Interviewer: What is the target?

Designer: A bacterial purine nucleoside phosphorylase, or possibly one domain of it.

Interviewer: And where does our 75-residue minibinder sit? Here are the sequences.

Target: MVAIQRWRSYTNGNLPELFRFRLFEEFTELEHGISTRHSEKKLKPTAHVQAAQPHGNRFAVITAAQSPWIVPEVDALLTDQSDICLRIGTSDCVPLIVYDPIIKRGGVIHAGTKGTTQQILMNVLKKFKAQNVWLGIGPAVGHECYNGIDLQHENILQAKAGGVPLQQIEVMRWCTRCQSDTFFSHRAGDRENFGTYFRLVKS

Starting binder: MELNDNQYEVIAEYYLKEFKRGKISFEEVLRELKKTLKTVKSPRRRRFVYRIFLRAHKAVVKNDELYERFKRELK

Predicted starting complex, target first:
């Protein structure tokens, strides 16, 4: 059973839902989370940099940002700078968080069917020593709802082939189609995305 | 270093799905998961991880005969 982690605020009793990987808990410099259909509207304005997500395999390294900024022609965003909040949006595609705590670099990846086939994760891993990378794989459409295609597993295969240790991978094993009460799902008829967020903070 | 439950689930799912896809043998799955169990220092924690592996087998392979063999031989 996967524990659900929620962000809480006591200001007026409204609490945004935000799921976090337990994998990243020891990295106190890393703030991250995956929104829900209920929390996304409150969280999206906090993003400084977003990807245009044309379903390709390209990424950008972000060294400074004036919010808001949508980077064209990329499906992934990386940074080693503090206080830049990166966001990608998904509804059935695989959201990934990568982090290397040795060089303090990481970011967010949108991996749909085309991006996975074109190995966007492998391209991103070229910016890392893969054995130092910790990988979070967020909710996506499950194989039972996507013609037997398991995009989360395909990204695990690519991570391991690229040199990421299996012990450094966590997967939120929720199908966005089956859990459409919690997550936006294009296959369930949604046109909106939930967000995957990454920010480094000064220690 | 002790892993969390999800990290053990990922390890098990990787090997079990590769077995189901015909990419690795049943013996290779046993070898790798036994190796993982040996890294768990606490006997109590090792029993929990063993149960995680059993649940993963049932969910991924979905074959009662192979499950009983896996359960017996993973010990």
């Amino acid at each position: 059973m996967v524990a659900i982690q929620r962000w809480r605020s006591y200001t007026n009793g409204n609490l945004p839902e935000l799921f976090r990987f337990r994998l990243f808990e020891e990295f106190t410099e890393l703030e991250h989370g995956i929104s829900t259909r209920h929390s996304e509207k409150k969280l999206k304005p906090t993003a400084h940099v977003q990807a245009a997500q044309p379903h390709g395999n390209r990424f950008a390294v972000i060294t400074a940002a004036q919010s808001p900024w949508i980077v064209p022609e990329v499906d992934a965003l990386l940074t080693d700078q503090s206080d830049i909040c990166l966001r990608i949006g998904t509804s059935d595609c695989v959201p990934l968080i990568v982090y290397d705590p040795i060089i303090k670099r990481g970011g967010v990846i949108h991996a749909g069917t085309k991006g996975t086939t074109q190995q966007i994760l492998m391209n991103v891993l070229k910016k890392f020593k893969a054995q130092n990378v910790w990988l979070g794989i967020g909710p996506a459409v499950g194989h039972e709802c996507y013609n037997g295609i398991d995009l989360q597993h395909e990204n695990i295969l690519q991570a391991k082939a690229g040199g990421v240790p299996l012990q450094q991978i966590e997967v939120m094993r929720w199908c966005t189609r089956c859990q459409s009460d919690t997550f936006f799902s294009h296959r369930a008829g949604d046109r909106e995305n939930f967000g995957t967020y990454f920010r480094l903070v000064k220690s | 270093m002790e892993l969390n439950d999800n990290q053990y689930e990922v390890i098990a799912e990787y090997y079990l799905k590769e077995f189901k896809r015909g990419k690795i043998s049943f013996e290779e799955v046993l070898r790798e998961l036994k190796k993982t169990l040996k890294t768990v220092k606490s006997p109590r924690r090792r029993r929990f991880v063993y149960r995680i592996f059993l649940r993963a087998h049932k969910a991924v392979v979905k074959n009662d005969e192979l499950y009983e063999r896996f359960k017996r031989e993973l010990k």

Designer: Its opening loop and first helix lie across the target's R22 and L23, a helix bearing H153, L157 and K160, and the stretch from L166 to R173. All structures and outcomes here are computed predictions, not laboratory measurements. Each candidate is compared with the template, the best design so far.

Interviewer: What happens with L3Q and N4Q, in the binder's opening loop?

Designer: The candidate ranks worse. L3 packs against the target's Q167, and N4 against R22. After the swaps, Q3 takes over R22 and Q4 has no lasting contact, while the binder's Q7 leaves L23 to pack on Q167. Losing that hydrophobic contact may be the cost.

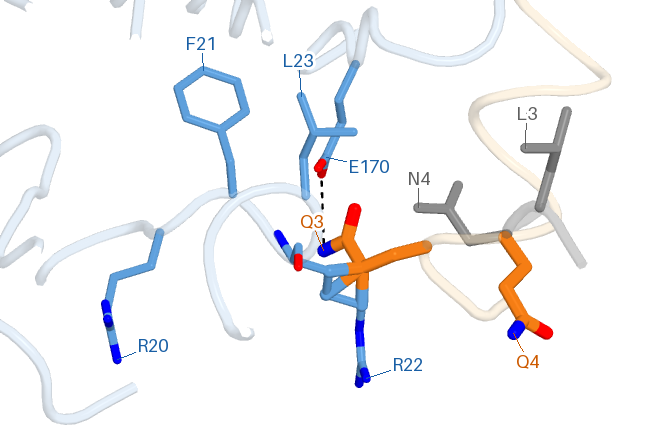
L3Q and N4Q near target R22, L23 and E170, with the old binder laid onto the new pose, old side chains gray, new ones orange and target residues blue. Only one of the repeated predictions is pictured each time, with dashes for its possible hydrogen bonds; the text goes by what most predictions agree on, which may be fewer bonds.

Interviewer: How about Y14F, E18W, R21V and K62Y?

Designer: They rank far worse, and the binder cannot be placed reliably. In the template, Y14 lies against the target's L157, K160 and L166, and E18 touches L157 and hydrogen-bonds to H153. R21 and K62 only graze the target. Losing Y14's hydroxyl or adding a bulky tryptophan could hurt, but the effects cannot be separated.

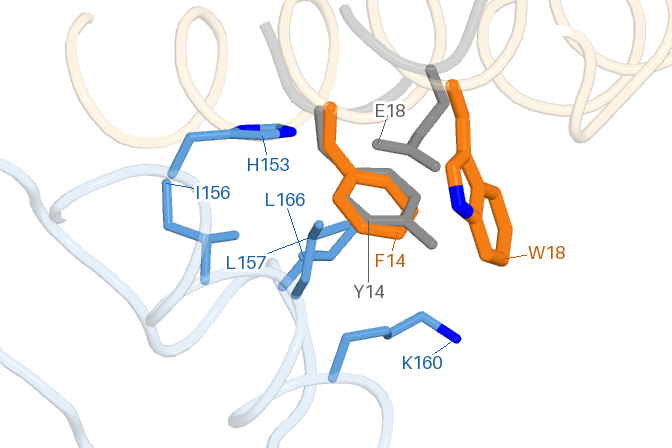
Y14F and E18W near target H153, L157, K160 and L166.

Interviewer: And N4M with T39S?

Designer: This pair outperforms the template in silico and replaces it. M4 keeps the asparagine's contact with the target's R22 and also reaches L23, a natural partner for a flexible, nonpolar chain. Position 39, in the second helix, makes no regular contact either way, so M4 is the likelier cause.

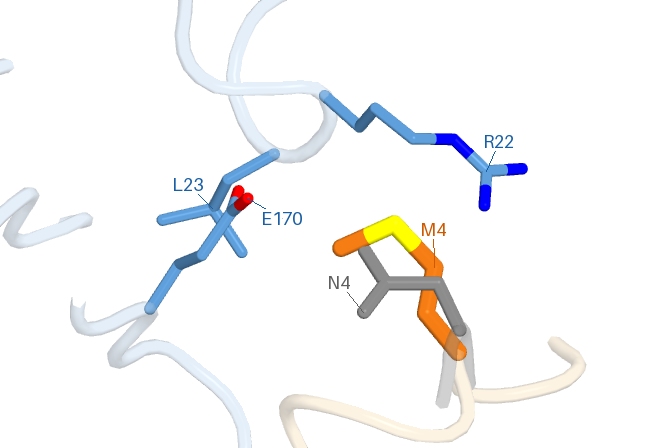
N4M beside target R22, L23 and E170.

Interviewer: What do M4L and I11Q do?

Designer: They are predicted to destabilize the complex. L4 retains the target's R22 but misses L23, perhaps because branched leucine has less reach. In the first helix, I11 packs against L166 and Q167, whereas polar Q11 keeps only L166. Either loss could matter.

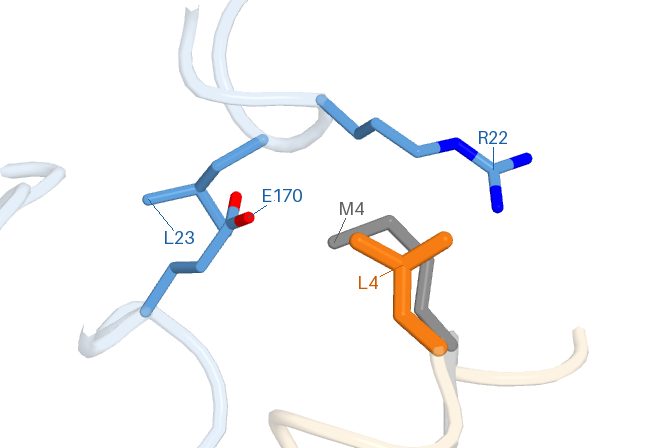
M4L beside target R22, L23 and E170.

Interviewer: Take Y14R and E18L, both in the first helix.

Designer: That candidate underperforms badly in silico, with no dependable pose. The template's Y14 and E18 both rest on the target's L157. Arginine would replace an aromatic ring with a positive charge among leucines and near K160, a plausible mismatch, though E18L may contribute.

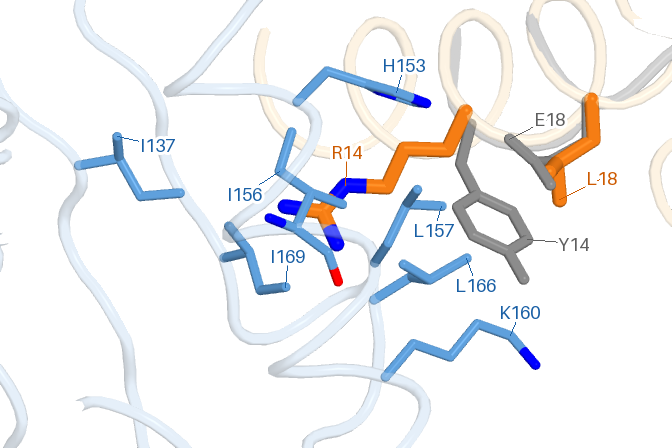
Y14R and E18L, laid onto the earlier design's pose, near target H153, L157, K160 and L166.

Interviewer: Where do N6R and V10D land?

Designer: They rank far worse. N6 packs against the target's E170 and hydrogen-bonds to the V171 backbone; R6 instead presses against the like-charged R173. V10 covers the target's I169 and V171, while D10 trades those for a salt bridge to R173. The binder's M1 picks up W134, but E9 loses its bridge to R173, and M4 and Q7 both leave L23. The new ion pair apparently cannot repay all that.

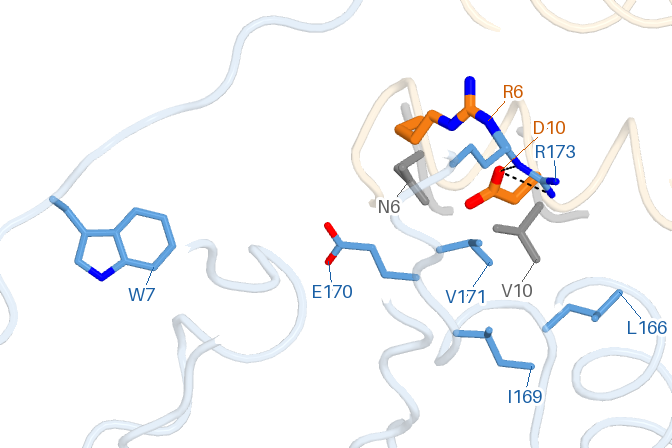
V10D and N6R near target I169, E170, V171 and R173.

Interviewer: What about N6S, I11L, E13K and E18Y?

Designer: A large destabilization is predicted, and the binder's position becomes uncertain. The template's E13 forms a salt bridge with the target's R173, which lysine would turn into repulsion. The other swaps alter residues touching E170, L166 and L157, so charge reversal is only one suspect.

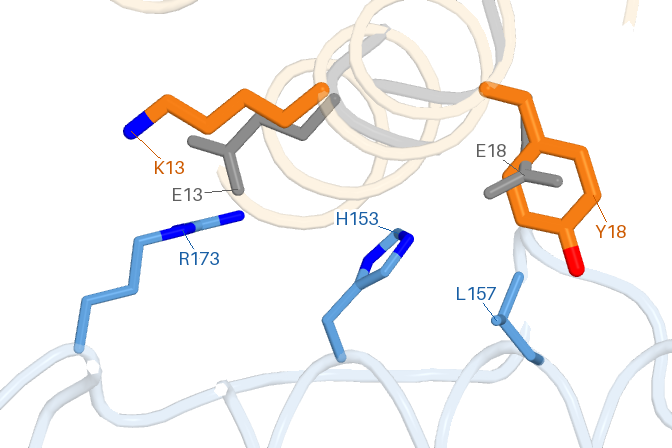
E18Y and E13K, laid onto the earlier design's pose, near target H153, L157 and R173.

Interviewer: How do M1R and V60I fare?

Designer: They rank better and give us a new template. M1 has no settled contact, while R1 just brushes the target's E26. Position 60, in the third helix, stays out of the interface. Charge attraction may help, but so faint a contact explains little.

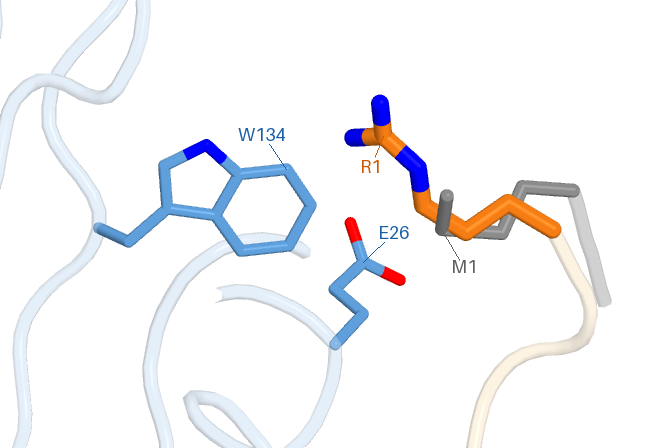
M1R near target E26 and W134.

Interviewer: And S42D with K58R?

Designer: The ranking is essentially unchanged, so the template stays. Neither the binder's loop position 42 nor third-helix position 58 engages the target steadily, before or after.

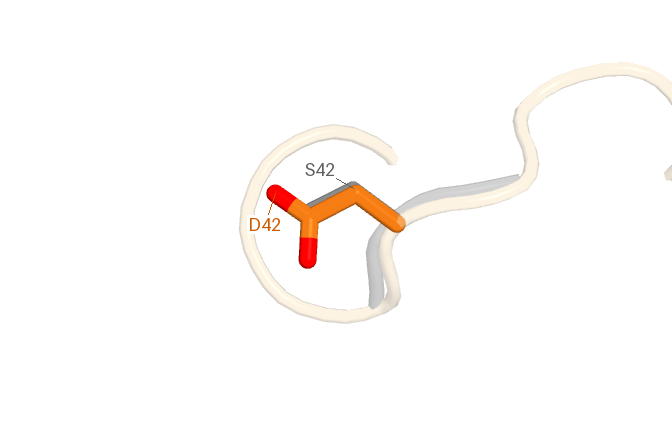
S42D, with no target residue close enough to be drawn.

Interviewer: What comes of E9Q, V29A, F48H and K58R?

Designer: Together they are predicted to stabilize the complex, and all are carried forward. E9 has no persistent contact in this template, but neutral Q9 packs against the target's R173, and the binder's N6 gains a hydrogen bond to that arginine. The binder's E13 no longer sits near the like-charged D150, although V10 loses V171. The other swapped positions, in the second and third helices, lie outside the interface. Q9 is a plausible contributor, but it is not tested alone.

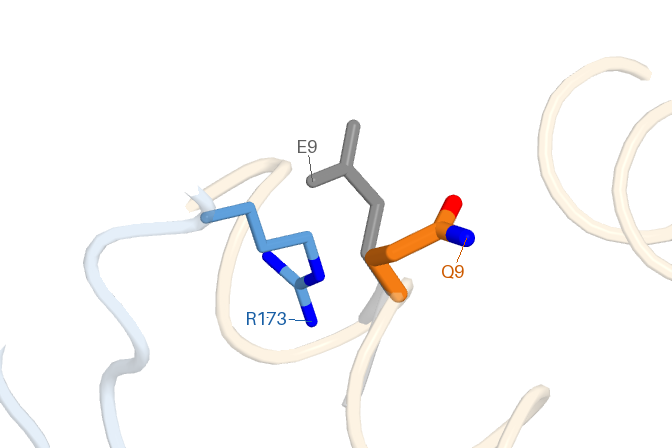
E9Q beside target R173.

Interviewer: Consider R1T, Q9I, Y14D and K17S.

Designer: The result ranks far worse and has no trustworthy pose. In the template, R1 now forms a salt bridge with the target's E26, Q9 touches R173, and K17 bridges to D150 while resting on H153. These swaps remove both positive charges and put a small acid where Y14 covers leucines. Any of that could be responsible.

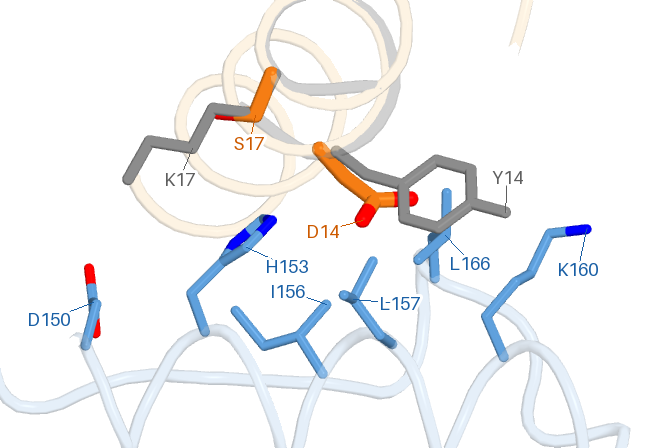
Y14D and K17S, laid onto the earlier design's pose, near target D150, H153, L157, K160 and L166.

Interviewer: And R1Y, N6S, Y14D and E18T?

Designer: They heavily underperform in silico, again leaving the placement unresolved. K17 remains this time, but R1's charge and Y14's ring are gone, and serine may be too short for N6's hydrogen bonds to the target's V171 and R173. E18's contact with L157 is also at stake.

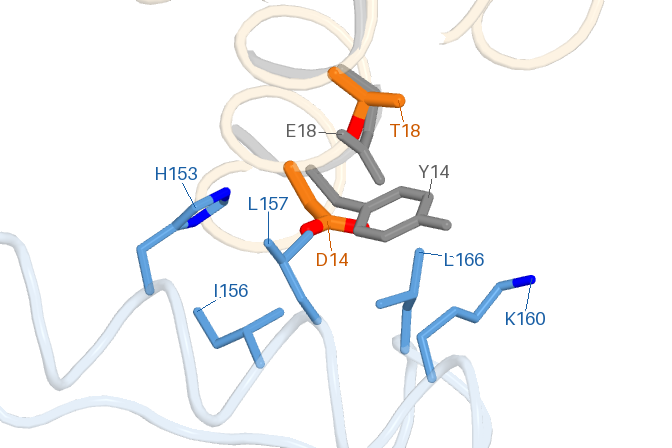
Y14D and E18T, laid onto the earlier design's pose, near target H153, L157, K160 and L166.

Interviewer: What is the prediction for M4Q, V10M, E13L and Y15E?

Designer: A strongly destabilized complex, without a reliable pose. The template's M4 touches the target's R22, L23 and E170, V10 fits against I156 and I169, and Y15 rests on L166. The swaps put polar groups by those leucines, may crowd the valine's space, and remove the charge E13 offers R173.

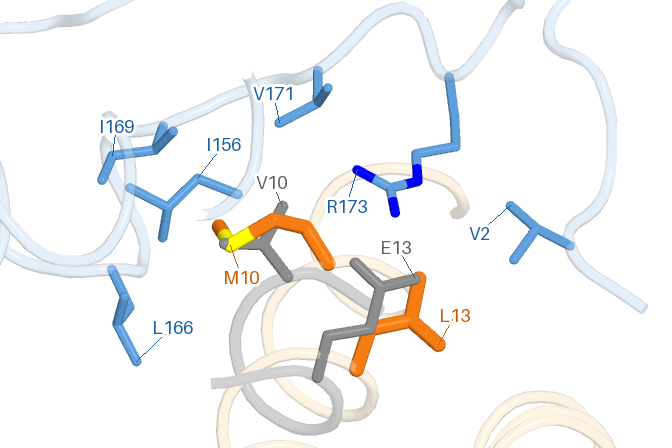
V10M and E13L near target I156, I169, V171 and R173.

Interviewer: How about Q7M and I11Q?

Designer: This candidate ranks far worse, and no clear binding mode emerges. Q7 packs against the target's L23 and hydrogen-bonds to the Q167 backbone, a bond methionine's side chain cannot replace. I11Q appeared earlier with a milder drop, which casts suspicion on Q7M, though the template and accompanying swap differ.

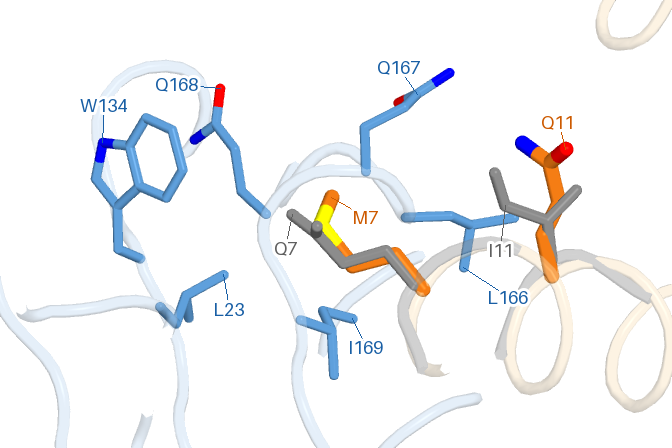
Q7M and I11Q, laid onto the earlier design's pose, near target L23, L166 and Q167.

Interviewer: And V10N with E13D?

Designer: They underperform by a wide margin in silico. D13 preserves the salt bridge to the target's R173. N10 hydrogen-bonds to the L166 backbone but gives up valine's packing against I156 and I169. That lost nonpolar fit seems the likelier cause, although the shorter acid may play a part.

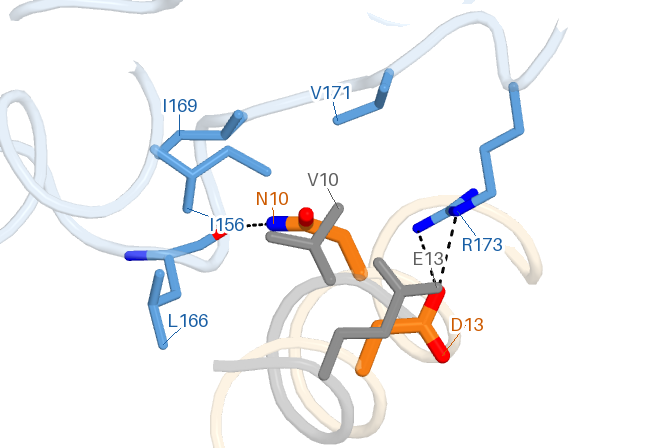
V10N and E13D near target I156, L166, I169 and R173.

Interviewer: Which design comes out best overall?

Designer: The one carrying M1R, N4M, E9Q, V29A, T39S, F48H, K58R and V60I. It ranks far better than the start, with a confidently predicted interface.

Its sequence is: RELMDNQYQVIAEYYLKEFKRGKISFEEALRELKKTLKSVKSPRRRRHVYRIFLRAHRAIVKNDELYERFKRELK

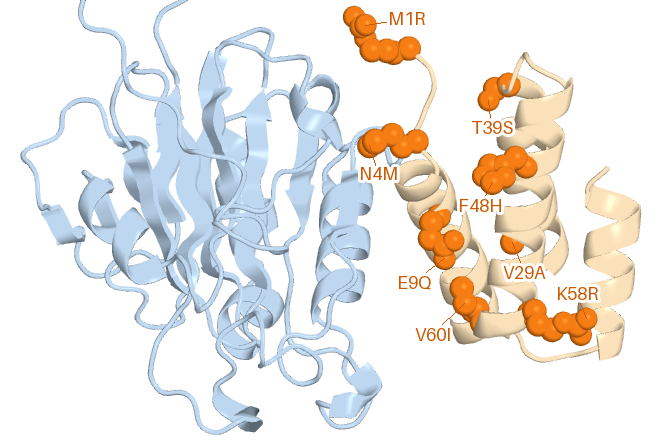
The final complex, with the target pale blue, the binder pale orange and side chains that differ from the start as orange spheres.

Interviewer: So what does this target want from a binder?

Designer: The predictions favor a first helix with a nonpolar core: compact V10 against the target's I156 and I169, I11 and Y15 against L166, and Y14 across L157, K160 and L166. In the opening loop, they favor L3 by Q167 and flexible M4 reaching L23.

Around that core, they favor amides at binder positions 6 and 7, bonding to the target's V171 and Q167 backbones, and perhaps a neutral Q9 by R173. Complementary charges line the edges: the binder's R1, E13 and K17 pair with the target's E26, R173 and D150.

Most swaps come in groups, so individual roles remain inferences. Still, the predictions argue against polar residues at binder positions 10 and 11, replacing Y14, removing the backbone-binding amides, or bringing positive charge up to the target's R173.